Designing a nanobody against a bacterial cytotoxin

Target, a bacterial cytotoxin: MRVVLARQVVDFVRRLPPEPKRRLRRALRDLAAQKGDLRALEPPLEGYCRLRVGGYRGVFSYAKRATIECIFAEQRSVVYELLLERVLDRLRSGQE

Starting nanobody, numbered sequentially along the chain: EVQLVESGGGLVQAGGSLRLSCVASGIDLEGYMIAWYRQPPGNERDWVATILGDKWVYADSVKGRFTVSRDNAKNTLYLQMNSLEPEDTATYYCWDYDNAIWGQGTLVTVSS

Folding the sequences together gives this model.
């Protein structure tokens, strides 16, 4: 599968020290083969999955044409704060 | 090992109140995204509420009737349920999104 990284993910990985940067890049590459510590998230976060790499998390979803979209990468609690805000924004937009 | 243990379920008449507890071990609840879910008899699990840090969100069906709170010293999450309706009858579960851990559940029965 093809992995597409959102701008937040690219910027976060770029700012990491060499060692964690290498680990997270490897994990994002392995995601294309659906390898790694992956977990689908339950409602209201359905449709999203998380990738665990030590203290870091990536949030991704499956898109058309065999594409994985990774939309957030951060330390654990920060990534879930970002995701929760995105889901709440979508719920408000979808209702309107 | 992460564990979540629910308690406080029971039989209550419609219009009544009940408080559920979810005690965690292996994690500090304040730092994790945790939810309450419920499974009505013969039906799928429904999301009730989610809490992360000082943020929380409720399903529309329980807004104004249910309140989530956390006691960090006891590492315990509470669900205060008021104005209970027969439709609230379900087994209630805690869920840890990151570790994908369910509690064993606690049954709430609301009689008319």
């Amino acid at each position: 599968m093809r992995v597409v990284l959102a701008r937040q993910v690219v910027d976060f990985v770029r700012r990491l020290p060499p060692e964690p940067k290498r680990r997270l890049r490897r994990a994002l590459r392995d995601l294309a083969a659906q390898k790694g510590d992956l977990r689908a998230l339950e409602p209201p976060l359905e449709g999203y999955c998380r990738l665990r790499v030590g203290g870091y998390r990536g949030v991704f979803s499956y898109a058309k044409r065999a594409t994985i979209e990774c939309i957030f990468a951060e330390q654990r609690s920060v990534v879930y704060e970002l995701l929760l805000e995105r889901v709440l924004d979508r719920l408000r937009s979808g209702q309107e | 090992e992460v564990q979540l243990v629910e308690s406080g379920g029971g039989l209550v008449q419609a219009g009544g109140s009940l408080r559920l507890s979810c005690v965690a071990s292996g994690i500090d609840l304040e730092g994790y995204m945790i939810a309450w879910y419920r499974q009505p008899p013969g039906n799928e699990r429904d999301w009730v509420a989610t809490i992360l840090g000082d943020k929380w969100v409720y399903a529309d069906s329980v807004k104004g009737r249910f309140t989530v709170s956390r006691d960090n010293a006891k590492n315990t999450l509470y669900l205060q349920m008021n104005s209970l309706e027969p439709e609230d009858t379900a087994t209630y579960y805690c869920w840890d999104y990151d570790n994908a851990i369910w509690g064993q559940g606690t049954l709430v029965t609301v009689s008319s």

All structures and outcomes here come from computational predictions of the interface, not from measurements.

1. The first variant combines G31I in CDR1 with Y97R in CDR3. The G31 backbone hydrogen-bonds to target R76, while Y97 lies against target E42 and L45 and hydrogen-bonds to the P43 backbone. The variant is predicted to bind far worse than the starting design. No reliable binding mode emerges, perhaps because arginine cannot reproduce the ring's packing, although either substitution could be responsible.

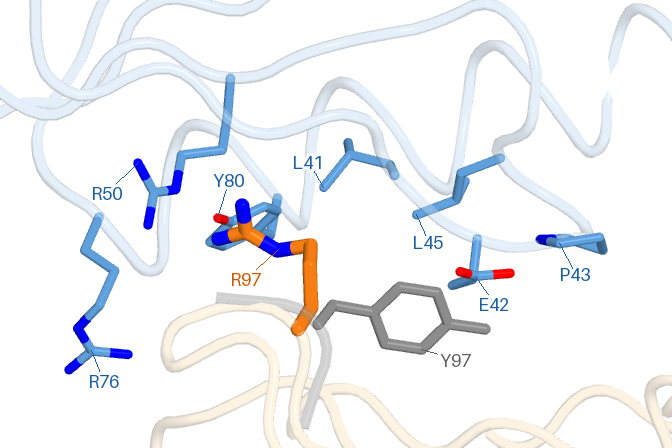
Y97R laid onto the earlier pose, with the old side chain gray, the new one orange, and target residues including E42, P43 and L45 blue. These views use one predicted model apiece and draw its polar contacts as dashes; the text follows the consensus of the predictions, so the two can differ.

2. K55L replaces a CDR2 lysine salt-bridged to target E85, and A100R replaces an alanine resting on target R39. Together they are a large setback for predicted binding. The binder's placement becomes uncertain, possibly through repulsion between the new arginine and target R39.

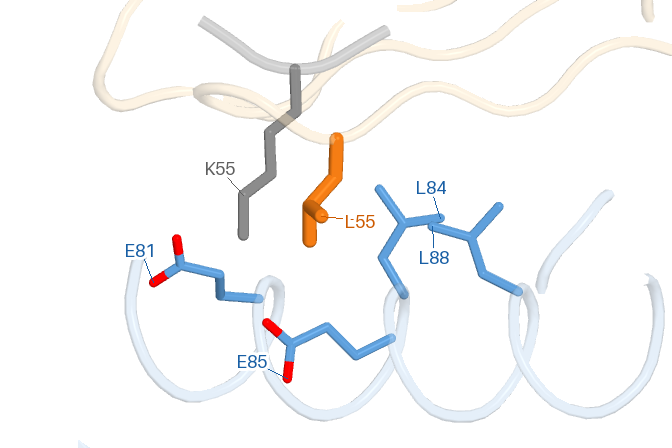
K55L beside target E81, L84, E85 and L88.

3. V57I enlarges a CDR2 side chain that touches target L88. In the prediction, this binder outperforms the running best, so V57I is carried forward. I57 reaches target L84, L88 and L91, and the broader hydrophobic contact probably outweighs the loss of binder K55's salt bridge to target E85.

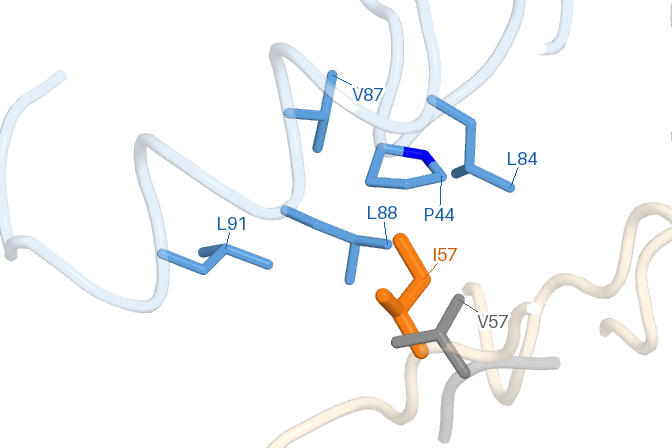
V57I among target L84, L88 and L91.

4. L52I alters a leucine lying against target Y80, E81 and L84, and Y97W enlarges the ring beside target E42, P43 and L45. The variant is expected to bind far worse. It has no dependable pose, which suggests that at least one site needs a particular shape as well as hydrophobic character.

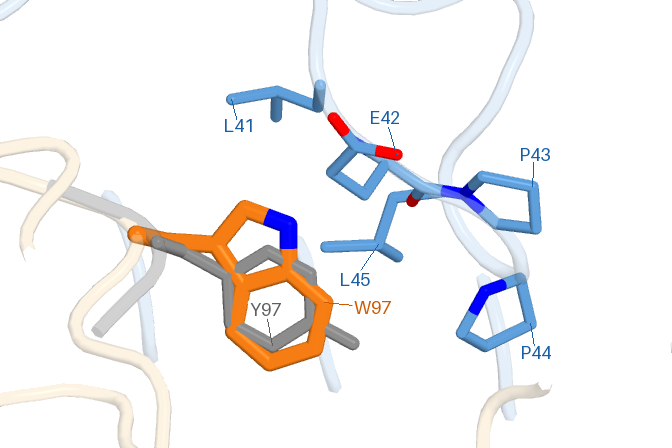
Y97W near target E42, P43 and L45.

5. T50Y enlarges a residue that only grazes target P44 and L84, while L52G removes the side chain meeting target Y80, E81 and L84. The pair sets modelled binding back severely. No convincing complex forms; crowding at binder position 50 and lost packing at 52 are both plausible causes.

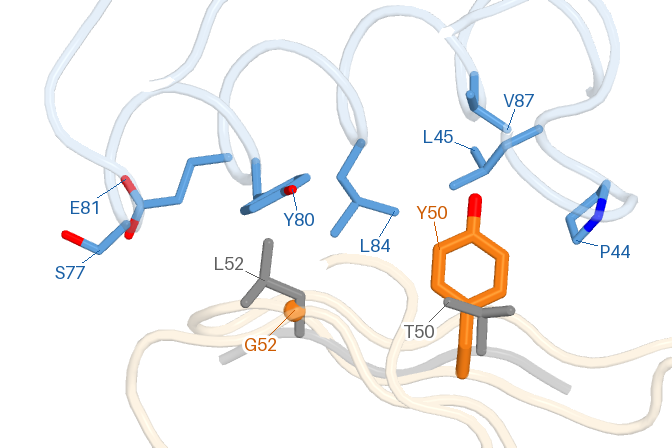
L52G and T50Y with target P44, Y80, E81 and L84.

6. T50D puts a carboxylate near target P44 and L84, and D98K reverses a CDR3 charge. D98 forms salt bridges with target R50 and R57, hydrogen-bonds to R50 and Y80, and leans on R76 and Y80. This binder is computed to fall far below the running best. Its position is unresolved, and a lysine facing two arginines is a likely contributor.

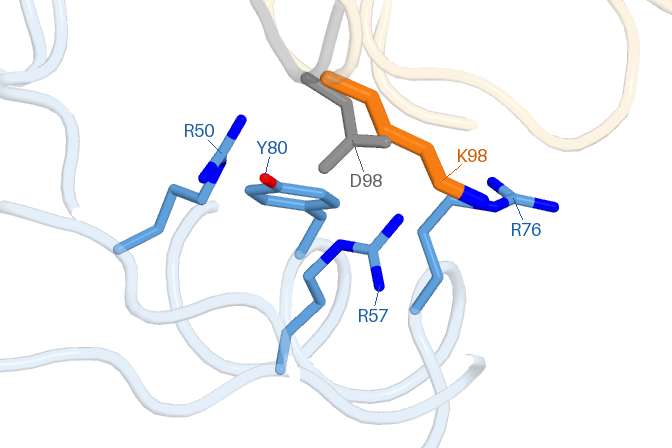
D98K laid onto the earlier pose beside target R50, R57, R76 and Y80.

7. T50F adds a ring where threonine brushes target P44 and L84, and Y97K removes the one contacting target E42, P43 and L45. The variant binds far worse in the prediction. With no trustworthy pose, the effects of added bulk and lost aromatic packing cannot be separated.

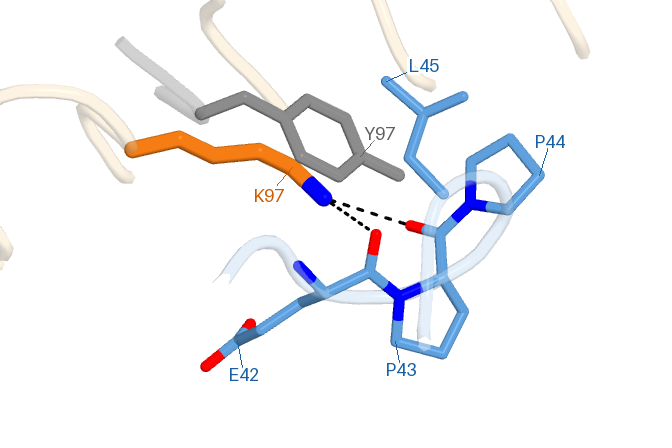
Y97K next to target E42, P43, P44 and L45.

8. I34L changes a CDR1 residue that has no consistent contact with the target. It is roughly neutral for predicted binding and is not kept. Leucine makes no lasting contact either, which probably explains the indifference.

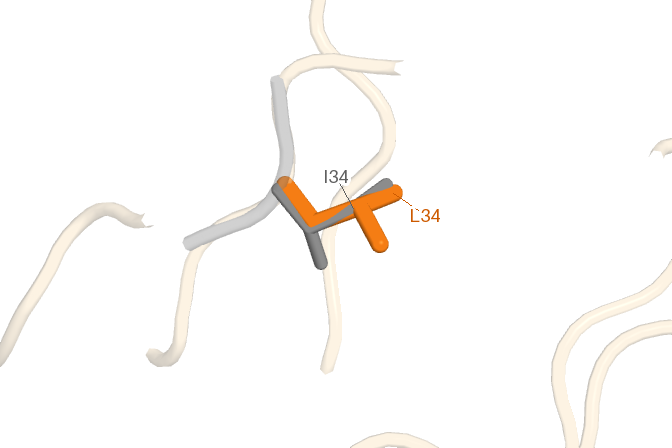
I34L, with no target residue near enough to draw.

9. D98K, which removes the aspartate bridging target R50 and R57, is now paired with N99A, at a residue lightly touching target R52. The modelled binder greatly underperforms the running best. It finds no clear binding mode, and two such results with different partner substitutions point toward the charge reversal.

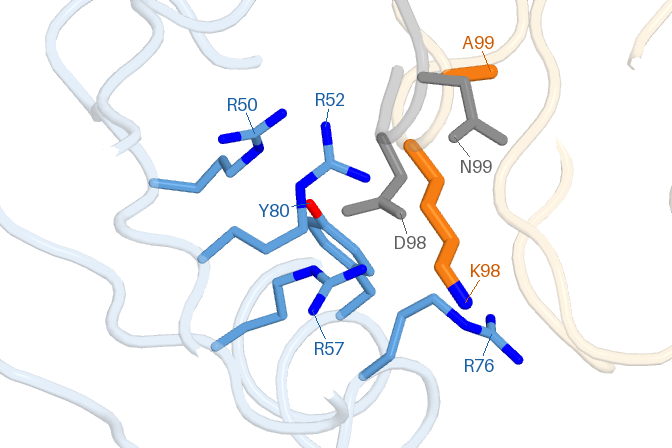
D98K and N99A laid onto the earlier pose near target R50, R52 and R57.

10. L52K puts a charge where leucine meets target Y80, E81 and L84, and D98Y replaces the partner of target R50 and R57. The variant is predicted to bind far worse. The complex is poorly defined; tyrosine cannot form those salt bridges, and lysine may also fit the helix badly.

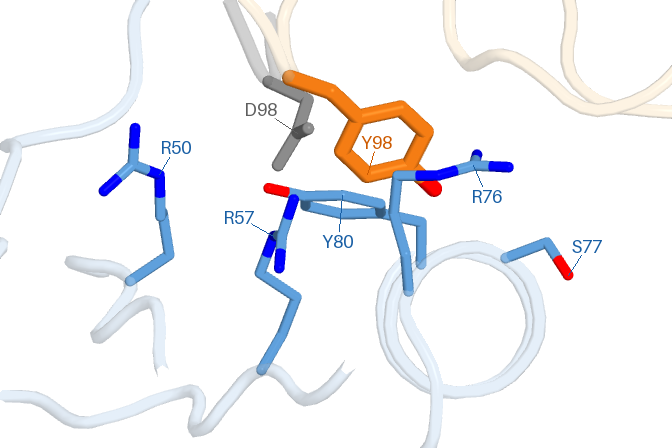
D98Y laid onto the earlier pose among target R50, R57, R76 and Y80.

11. T50Y returns with L52H, altering the light contact with target P44 and L84 and the packing against target Y80, E81 and L84. The combination is a major setback for computed binding. No pose is well supported. Tyrosine may be too large here, or histidine too polar.

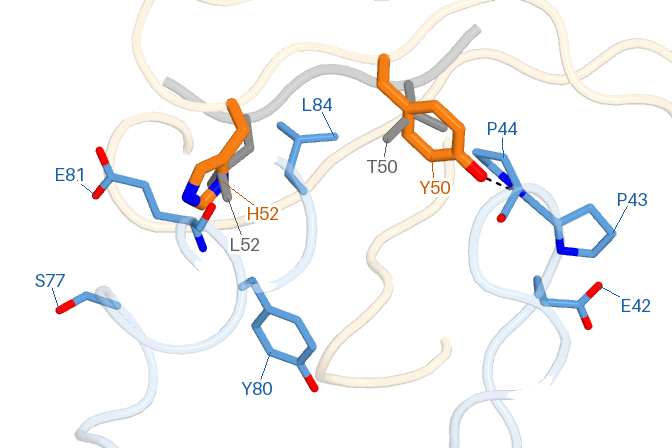
L52H and T50Y near target P44, Y80, E81 and L84.

12. M33L changes a CDR1 residue lying against target L45 and Y80, and W56Y changes a CDR2 residue that skims target L88. This binder is predicted to outperform the running best, and both substitutions are kept. L33 retains target Y80, Y56 has no regular contact, and binder K55 regains its salt bridge to target E85. That bridge may help, but neither substitution can be credited alone.

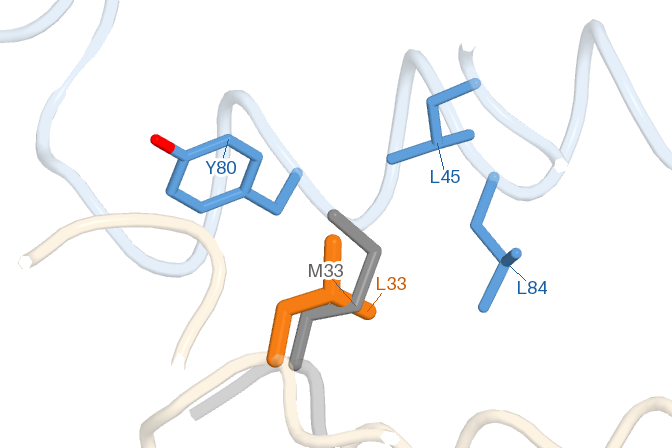
M33L beside target L45, Y80 and L84.

13. D98T, on its own, replaces the aspartate held by target R50, R57 and Y80. The variant is expected to bind far worse. It cannot be placed reliably, suggesting that a small polar side chain is no substitute for the carboxylate.

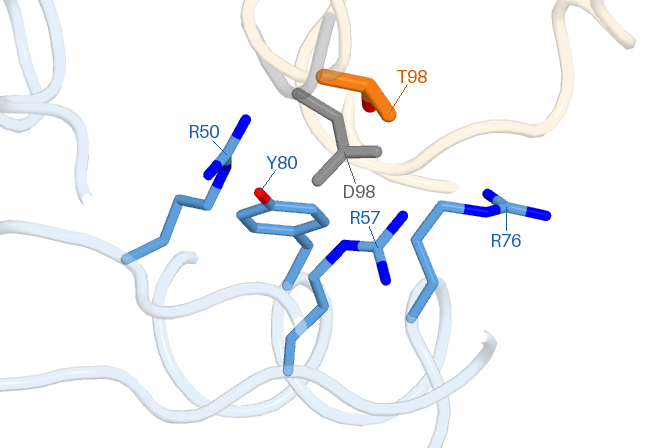
D98T laid onto the earlier pose with target R50, R57, R76 and Y80.

14. G31E adds a side chain where the binder's backbone bonds to target R76, and W95R replaces a CDR3 ring resting on target E42. The pair is a large setback for predicted binding. Although both new charges look complementary to the target, no credible complex results. The loss of glycine's flexibility or of the ring's packing may matter more.

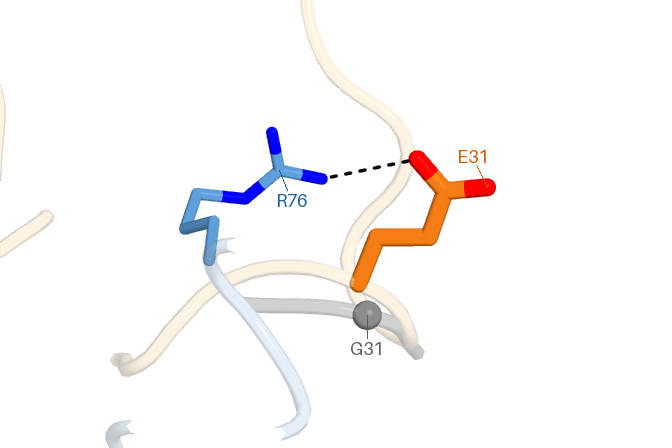
G31E next to target R76.

15. G53N changes a CDR2 residue without stable target contacts, and A100G removes the methyl group touching target R39. In the model, this binder outperforms the running best, so both are carried forward. N53 still lacks a steady partner and G100 only grazes target R39, but binder N99 gains a backbone hydrogen bond to that arginine. A more flexible CDR3 may permit this bond.

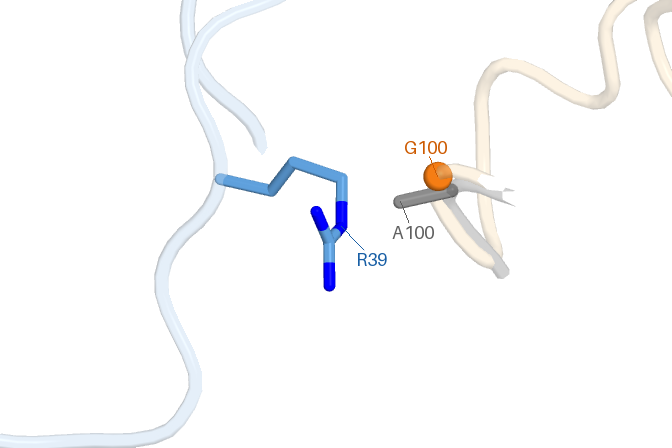
A100G beside target R39.

16. K55I replaces the lysine paired with target E85, and W95H shrinks the ring on target E42. The variant is predicted to bind far better and becomes the running best. I55 settles against target E81 and L84, while H95 keeps the E42 contact. Elsewhere, binder L52 picks up target L84, N53 hydrogen-bonds to target E81, and W102 meets target E42. A closer overall fit seems to outweigh the salt bridge, though each substitution's share is unknown.

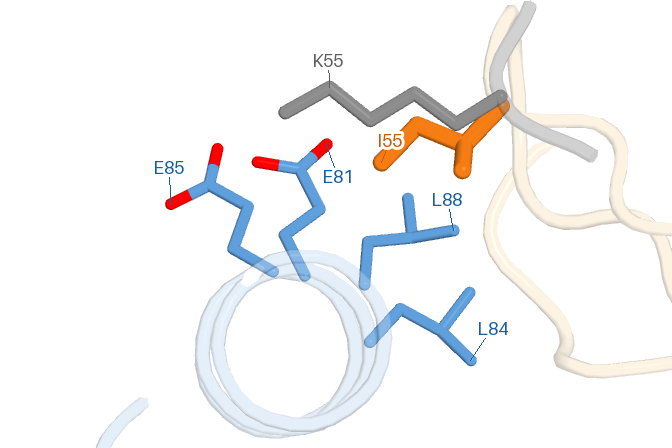
K55I among target E81, L84, E85 and L88.

17. D98N turns the carboxylate bridging target R50 and R57 into a neutral amide. This is a severe setback for modelled binding. No dependable pose remains, and since asparagine is nearly the same size and shape, the negative charge is probably what matters.

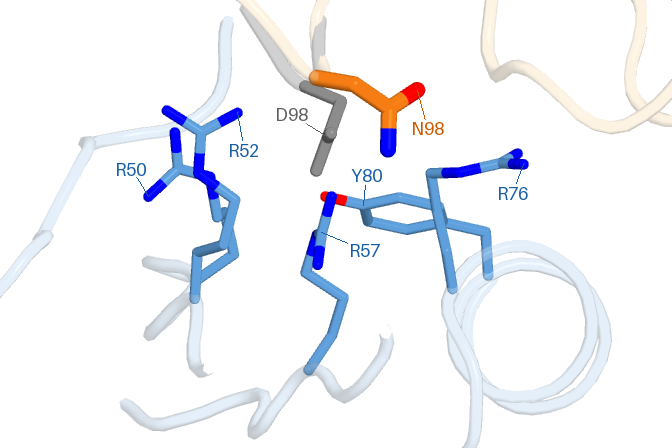
D98N laid onto the earlier pose near target R50, R57 and Y80.

18. Y32R replaces a ring resting on target R76, and L33Y enlarges a residue touching target Y80 and L84. The binder is computed to underperform the running best by a wide margin. R32 still contacts target R76, bringing like charges together, and Y33 adds target L45. Binder Y97 gains packing against target P43, while I55 loses target E81. Repulsion is a likely cause, though the bulkier Y33 may also disturb the fit.

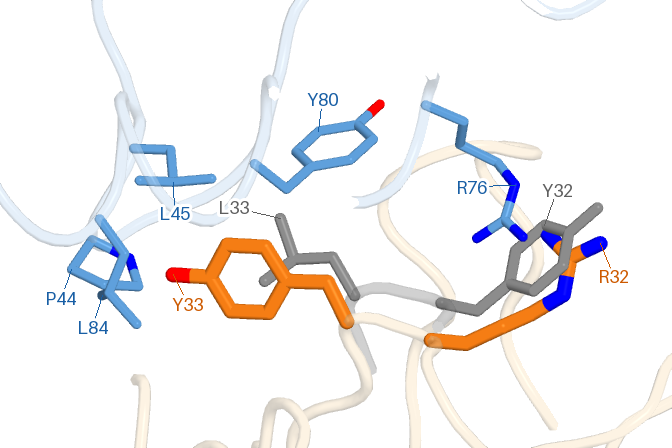
L33Y and Y32R with target L45, R76, Y80 and L84.

The best design overall is variant 16, which carries M33L, G53N, K55I, W56Y, V57I, W95H and A100G. It is predicted to bind far better than the starting nanobody, with a confidently modelled interface.

Its sequence: EVQLVESGGGLVQAGGSLRLSCVASGIDLEGYLIAWYRQPPGNERDWVATILNDIYIYADSVKGRFTVSRDNAKNTLYLQMNSLEPEDTATYYCHDYDNGIWGQGTLVTVSS

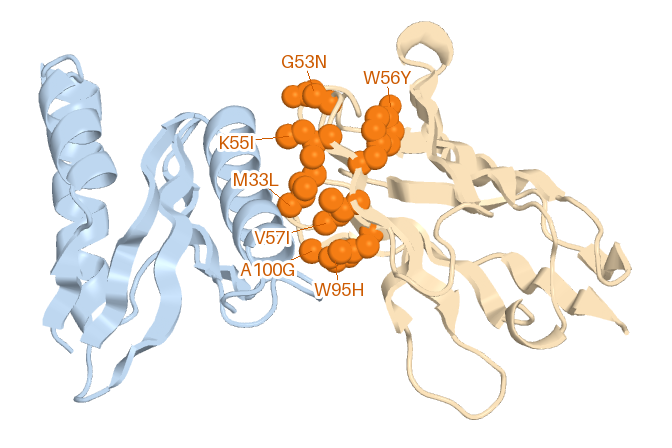
The whole final complex, with the target pale blue, the binder pale orange, and side chains that differ from the start as orange spheres.

The predictions most clearly favor aspartate at binder position 98, facing target R50 and R57. Every replacement tried, even asparagine alone, comes with far weaker predicted binding.

Along the target helix bearing Y80, E81, L84 and L88, they favor aliphatic side chains at binder L33, L52, I55 and I57, with N53 supplying a hydrogen bond. Around the target loop from L41 to L45, they favor rings: binder Y37, W47, H95, Y97 and W102, with both tyrosines bonding to the target P43 backbone. Binder G31 and Y32 hold target R76, while N99, beside a small residue at 100, reaches target R39 and R52.

The predictions argue against arginine at binder positions 32 and 100, next to the target's own arginines. They also disfavor bulky or charged residues at 50, replacing G31, L52 or Y97, and giving up the ring at 95. These cautions all rest on paired substitutions, so they are less certain than the preference for D98.